# Minibinder design against Flavobacteriales ribonuclease Z

The target is ribonuclease Z from Flavobacteriales, and the sequence used here may be a single domain of the protein. The site is its C-terminal helix and the preceding loop, where acidic and aliphatic side chains lie close together.

Target sequence: MDSIKYFNPKTSSELNQLLEKLLVNDFNFNIIINLDNLNDISFLTKIYNLLDLLKKNKKSLVVVSSHLIDKQVNVVPTLSEAYDIIELEEIERDLLS

Starting minibinder: NEKLEIVFELLGQGRFDERYIELIRRIIEEAPPDQLEEVLEILREIAERHIAEQEERERAAQQ

The predicted pose of the binder on its target:
């Protein structure tokens, strides 16, 4: 399994700074972002842009939240499930390669 | 296919998120026929681990 970076921003300001940093860098890891402490959905557009960037790099993005429901990004309620989703997506990518 | 039946039986036993089930179904559909048995074995192991973790969490919560 490729490397996974976990982020748990505590404020909307921290989330914004994180997303701006991730969107401008080249990286080679899967990302889990825990949004369970945040109710602000104004950052969904940046999250979708990050998802597109990760897909182009053959990496996964998973959001951890017990509140958020979304059709584009995978949202799961626990960190354990987030790791499982990444493992399954890595299997799928290996099959398609 | 006996291995396929095992995977779907496990999916029925646990409390799997809809995204989980859909992803597993897609992987099965995408697997080439000569890789299907290996893929099904991997999916069985992942599903069993998920169920075991779920049961452990439930057991701990009841104590």
């Amino acid at each position: 399994m490729d490397s996974i970076k976990y982020f748990n921003p505590k404020t909307s300001s921290e989330l914004n700074q994180l997303l701006e940093k991730l969107l401008v860098n080249d990286f080679n890891f899967n990302i889990i972002i825990n949004l369970d402490n945040l109710n602000d959905i104004s950052f969904l557009t940046k999250i979708y842009n990050l998802l597109d960037l990760l897909k182009k790099n053959k990496k996964s993005l998973v959001v951890v939240s017990s509140h958020l429901i979304d059709k584009q990004v995978n949202v799961v309620p626990t960190l354990s499930e987030a790791y499982d989703i990444i493992e399954l997506e890595e299997i799928e990518r290996d099959l398609l390669s | 296919n006996e291995k396929l039946e095992i995977v779907f039986e496990l999916l029925g036993q646990g409390r799997f998120d809809e995204r989980y089930i859909e992803l597993i179904r897609r992987i099965i559909e995408e697997a080439p026929p000569d890789q299907l048995e290996e893929v099904l074995e991997i999916l069985r192991e992942i599903a069993e681990r998920h169920i075991a973790e779920q049961e452990e969490r439930e057991r701990a919560a009841q104590q």

The binder has 63 residues, so every residue numbered 70 or above belongs to the target. At the start, Tyr20, Leu23, Ile24 and Ile27 on binder helix 2 gather around target Leu88. On helix 3, Ile46 lies against target Glu87 and Leu88, while Arg49 forms salt bridges with Asp84 and Glu87.

All structures and effects described here come from computational prediction, and none has been confirmed by experiment. Each candidate is made from the best design so far, called the parent, and compared with it.

## Binder position 30 and the helix 3 face

The binder with D17N+E30P should bind the target less avidly than the parent. Glu30, at the end of helix 2, rests against target Leu96 and the like-charged Glu92. Proline removes that repulsion but keeps no lasting contact, and it may also distort the helix. Loop residue 17 only grazes the target as either Asp or Asn.

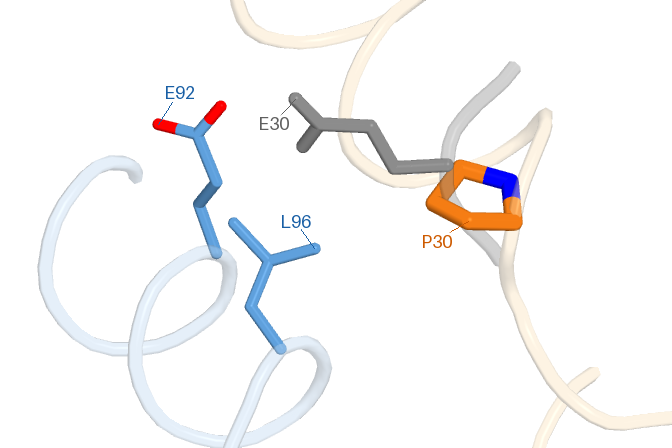
E30P near target Glu92 and Leu96, with the old side chain in gray, the new one in orange and target residues in blue. Here and below, any dashes link polar atoms that lie close in one sampled model; the discussion ignores those that don't recur across predictions.

R26H+I27V+E30V+I46Y is a predicted loss for binding. Val30 reaches target Leu95 and Leu96, and Tyr46 hydrogen-bonds to Glu87. However, His26 reduces a salt bridge with Glu92 to a hydrogen bond, and the shorter Val27 loses Leu88 and Ile91. These helix 2 losses may outweigh the new contacts.

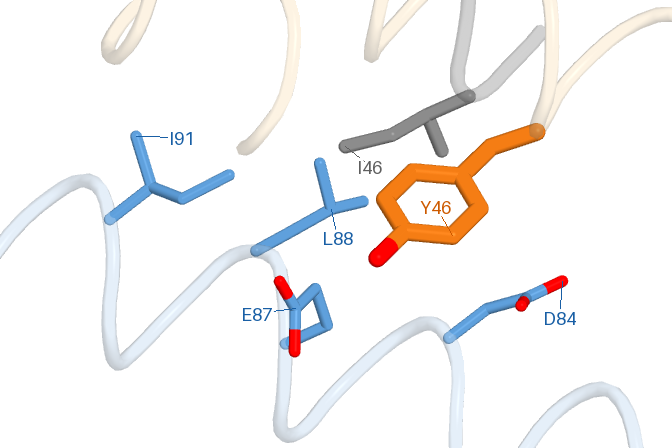
I46Y beside target Asp84, Glu87, Leu88 and Ile91.

Engineered into the parent, E30L+I46K is predicted to tighten binding to the target. Leu30 replaces the like-charge contact at Glu92 with packing against Leu95 and Leu96. Lys46 still lies along Leu88, as isoleucine does, and adds salt bridges to Asp84 and Glu87, although binder Arg49 gives up its own bridge to Glu87. Both new side chains suit their surroundings, so neither takes sole credit. This candidate becomes the parent.

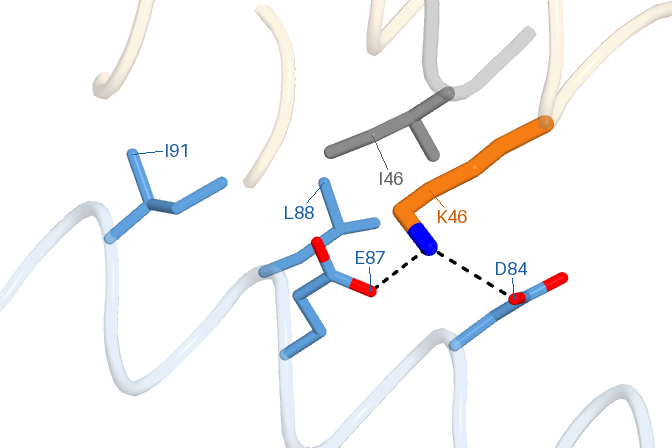
I46K beside target Asp84, Glu87, Leu88 and Ile91.

## Binder helix 2 and the target's aliphatic patch

The binder with R19L+L23P+I27T+R57Q is expected to bind far less avidly than the parent. No reliable bound structure emerges, so only the old contacts can be read. Arg19 hydrogen-bonds to the target backbone at Asp70 and Val73, Leu23 and Ile27 share Leu88 and Glu92, and Arg57 is peripheral. A proline within helix 2 and a polar residue at 27 are both plausible causes.

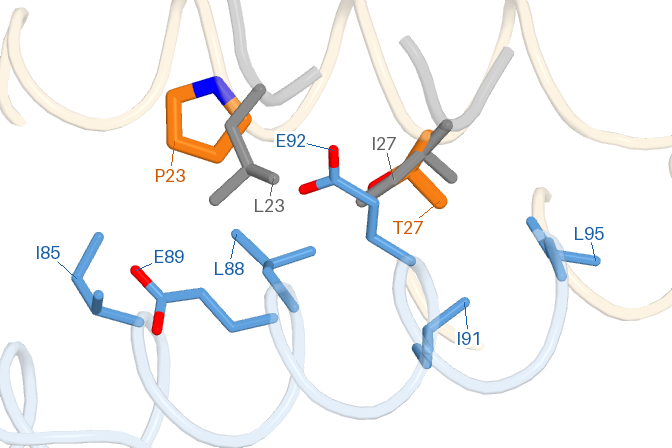
I27T and L23P with target Ile85, Leu88, Glu89, Ile91, Glu92 and Leu95.

I27F+A31R is a large computed loss for binding, and the binder again cannot be placed with confidence. In the parent, Ile27 fits among target Leu88, Ile91 and Glu92, while loop residue Ala31 only brushes Leu95. An aromatic ring may be too bulky at 27, though the arginine could also contribute.

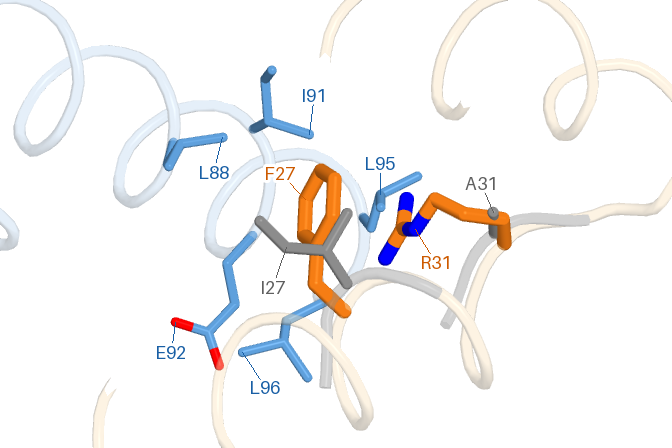
I27F+A31R laid onto the parent's pose, with target Leu88, Ile91, Glu92, Leu95 and Leu96.

Introduced into the parent, Y20L+R26L loosens modelled binding. Tyr20 touches target Ile85 and Leu88, whereas Leu20 keeps only Ile85. Leu26 cannot reproduce the arginine's salt bridge and scarcely reaches Glu92. Each mutation removes a contact without supplying another, which probably accounts for the decline.

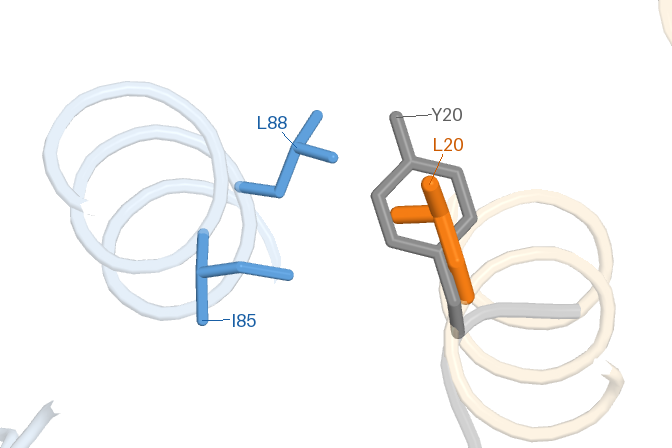
Y20L next to target Ile85 and Leu88.

The binder with I27T+L30Y+P32K+R49L should bind far less avidly than the parent. Its placement is too uncertain to assign new contacts. Pro32 and Arg49 make only glancing contact in the parent, whereas Ile27 and Leu30 cover the aliphatic patch from Leu88 to Leu96. Suspicion therefore falls on the smaller, polar Thr27 and the bulkier Tyr30.

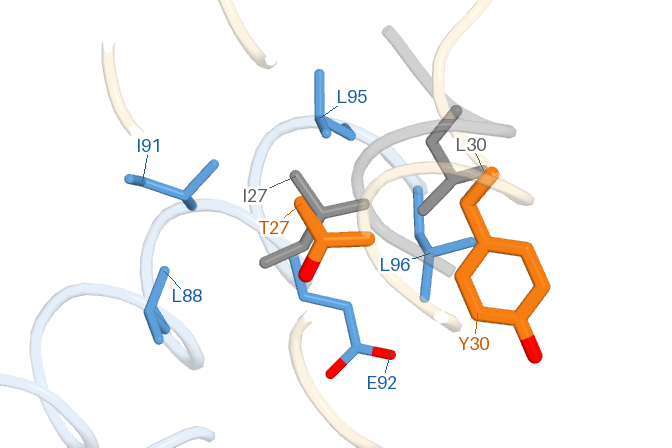
I27T and L30Y with target Leu88, Ile91, Glu92, Leu95 and Leu96.

## Binder positions 20 and 46 and their surroundings

L30S+K46E is a large predicted loss for binding. Ser30 lets go of target Leu95 and Leu96. Glu46 forfeits the salt bridges to Asp84 and Glu87 and sets a negative charge beside Glu87, and binder His50 also loses Glu81. Lost packing and charge repulsion are both likely costs, but they cannot be separated here.

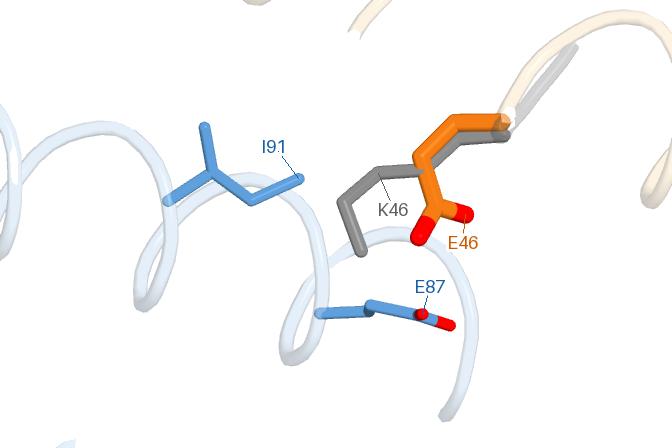
K46E with target Glu87 and Ile91, the parent binder laid onto the new pose.

Built into the parent, Y20I+R26S is expected to tighten binding. Ile20 keeps the tyrosine's contacts with target Ile85 and Leu88 and adds Glu81, while Ser26 holds Glu92 by a hydrogen bond in place of a salt bridge. Nearby, binder Asp17 settles against Val76, and Arg19 exchanges its backbone hydrogen bonds for contact with Asn74 and Ile85. The start of helix 2 seems to seat more closely, a shift not seen with leucines at the same positions. This candidate is the new parent.

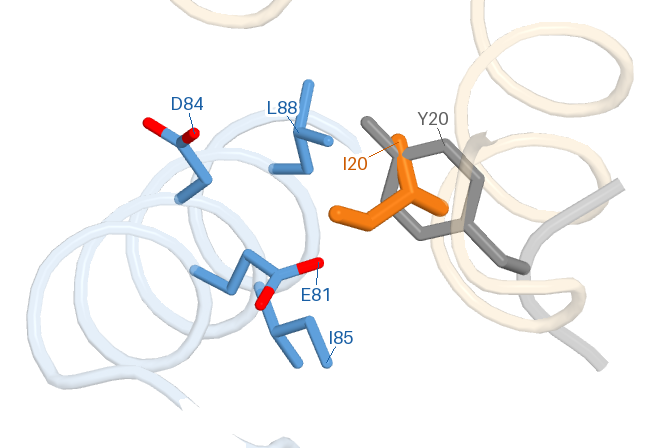
Y20I among target Glu81, Asp84, Ile85 and Leu88.

The binder with D17N+I20V+P32K+E53P is predicted to bind much less avidly than the parent. Val20 retains only Leu88, Asn17 slips from Val76, and Lys32 has no stable partner. Pro53 removes the hydrogen bond to target Ser80 and may bend helix 3, which would fit His50 losing Glu81. Both helices thus lose contact near the beginning of the target helix.

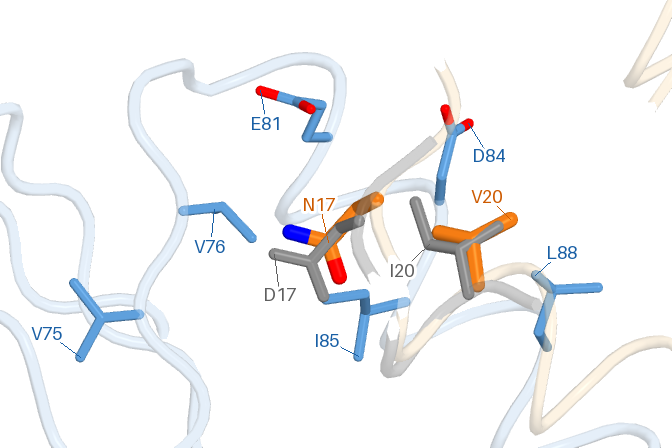
I20V and D17N with target Val75, Val76, Glu81, Asp84, Ile85 and Leu88.

I20L+I27T+I42Q+L43F is a large loss for modelled binding, with no trustworthy arrangement of the complex. In the parent, Ile20 and Ile27 are well engaged, while Ile42 and Leu43 on helix 3 just skim the target and may matter more to the binder's fold. The recurrence of I27T points to a need for nonpolar packing at 27, although that mutation has not been tried alone.

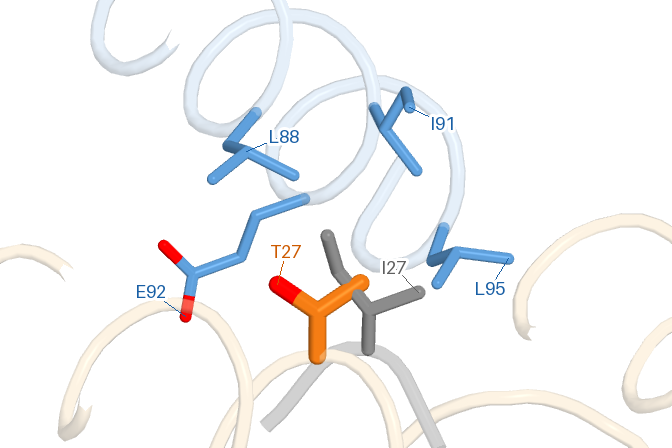
I27T facing target Leu88, Ile91, Glu92 and Leu95.

Engineered into the parent, R19T+I20K+K46H+H50N is predicted to loosen binding sharply. Thr19 loses the arginine's packing and its salt bridge to target Glu89. His46 offers hydrogen bonds to Asp84 and Glu87 but no salt bridge. Yet Lys20 keeps its packing and pairs with Glu81 and Asp84, and Asn50 trades Glu81 for a hydrogen bond to Asp84. The contacts only partly explain so large a drop.

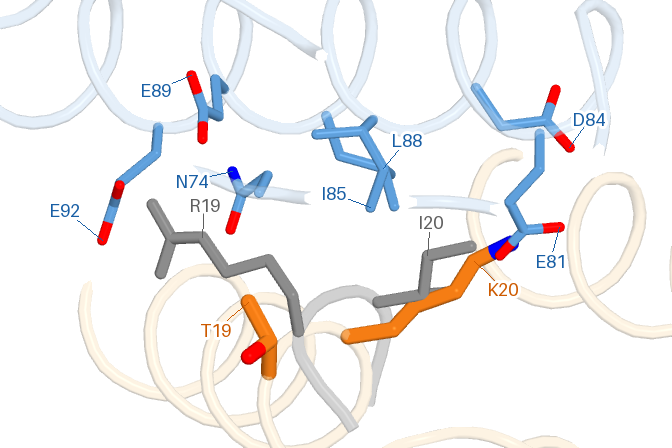
I20K and R19T with target residues including Asn74, Glu81, Asp84, Ile85 and Glu89.

## The ends and acidic flank of the target helix

The binder with Q35R+E38A+L43I+Q54E should bind more avidly than the parent. In the loop between helices 2 and 3, Gln35 hardly reaches target Leu95, whereas Arg35 lies against it and forms a salt bridge with Asp94. Positions 38 and 54 stay out of steady contact, and 43 remains marginal. Elsewhere, binder Ile42 gains Ile91 and Lys46 regains Asp84, while Ile24 leaves Leu88. Arg35 is the most visible explanation, but it is not isolated. All four mutations are carried forward.

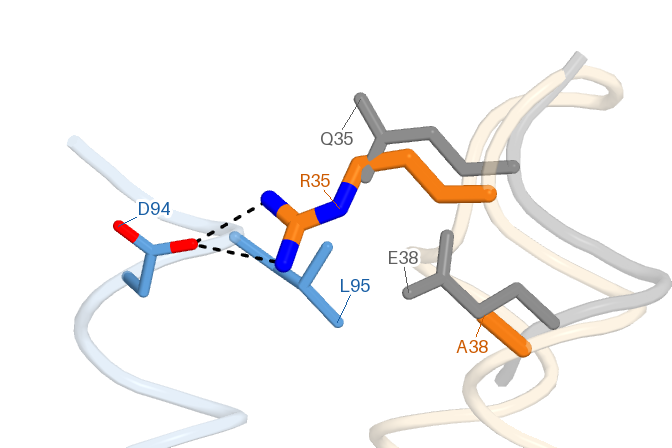
Q35R and E38A with target Asp94 and Leu95.

V39I+K46T+R49I+E53Q is a large predicted loss for binding. Thr46 and Ile49 give up the salt bridges from helix 3 to target Asp84 and Glu87, along with the lysine's contact with Leu88 and the arginine's hydrogen bond to Ser80. Ile39 gains Leu95 and Gln53 still bonds to Ser80, but these apparently cannot make up for the missing positive charges.

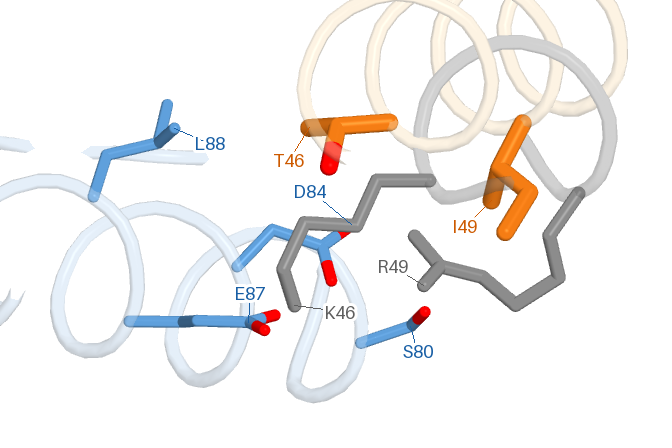
K46T and R49I opposite target Ser80, Asp84, Glu87 and Leu88.

Placed in the parent, L30E+E53A greatly loosens computed binding. Glu30 abandons Leu95 and Leu96 and returns to the like-charged Glu92. Ala53 cannot hydrogen-bond to Ser80, and binder Arg19 loses its bridge to Glu89. The result supports leucine at 30, though the change at 53 may share responsibility.

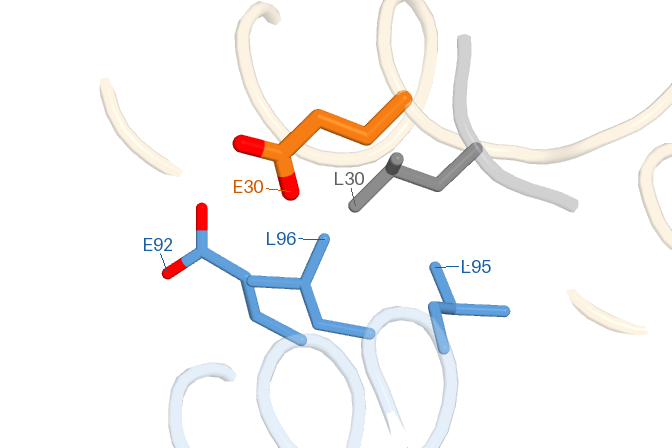
L30E near target Glu92, Leu95 and Leu96.

The binder with I20F+K46F is expected to bind far less avidly than the parent. Both rings contact target Ile85 and Leu88, but Phe46 cannot form salt bridges and Phe20 loses Glu81. Binder Asp17 and Arg19 also come away from Val76 and Asn74. Extra hydrophobic bulk appears to be a poor substitute for charge pairing and close fit.

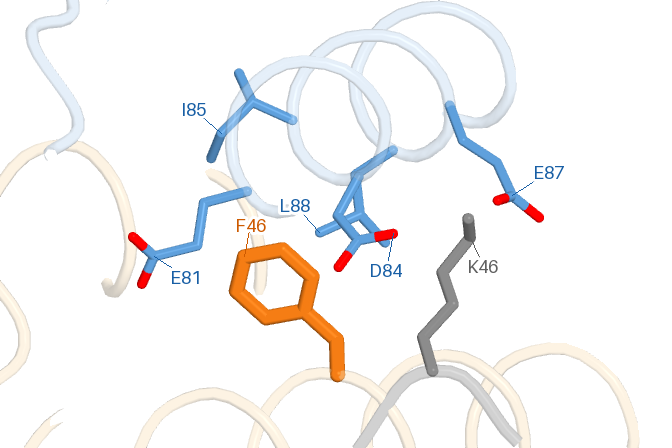
K46F with target Glu81, Asp84, Ile85, Glu87 and Leu88.

## The complete interface

The best design is the starting binder with Y20I+R26S+E30L+Q35R+E38A+L43I+I46K+Q54E, and its predicted binding is far better than at the start.

Final sequence: NEKLEIVFELLGQGRFDERIIELIRSIIELAPPDRLEAVLEIIREKAERHIAEEEERERAAQQ

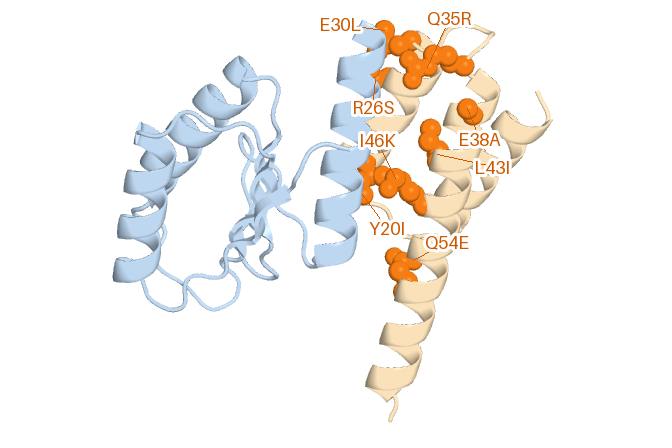
The final complex, with the target in pale blue, the binder in pale orange and side chains that differ from the start as orange spheres.

The predictions favor an aliphatic ridge on binder helix 2. Ile20, Leu23, Ile27 and Leu30 together follow target Ile85, Leu88, Ile91, Leu95 and Leu96. Shape seems to matter as well as hydrophobicity, since every candidate that replaces Ile20 or Ile27 fares worse, even with valine, although always alongside other mutations.

Around that ridge, they favor long, positively charged side chains facing the target's acids: Lys46 for Asp84 and Glu87, Arg49 for Asp84, Arg19 for Glu89 and Arg35 for Asp94. Lysine appears to suit position 46 because it both packs against Leu88 and pairs charges. Hydrogen bonds from Ser26 to target Glu92 and from Glu53 to target Ser80 line the edges.

The predictions disfavor candidates with acidic residues at 30 or 46, aromatic rings at 27, 30 or 46, threonine at 27, or proline in the contacting helices. Because every candidate combines mutations, these preferences are inferred from recurring patterns.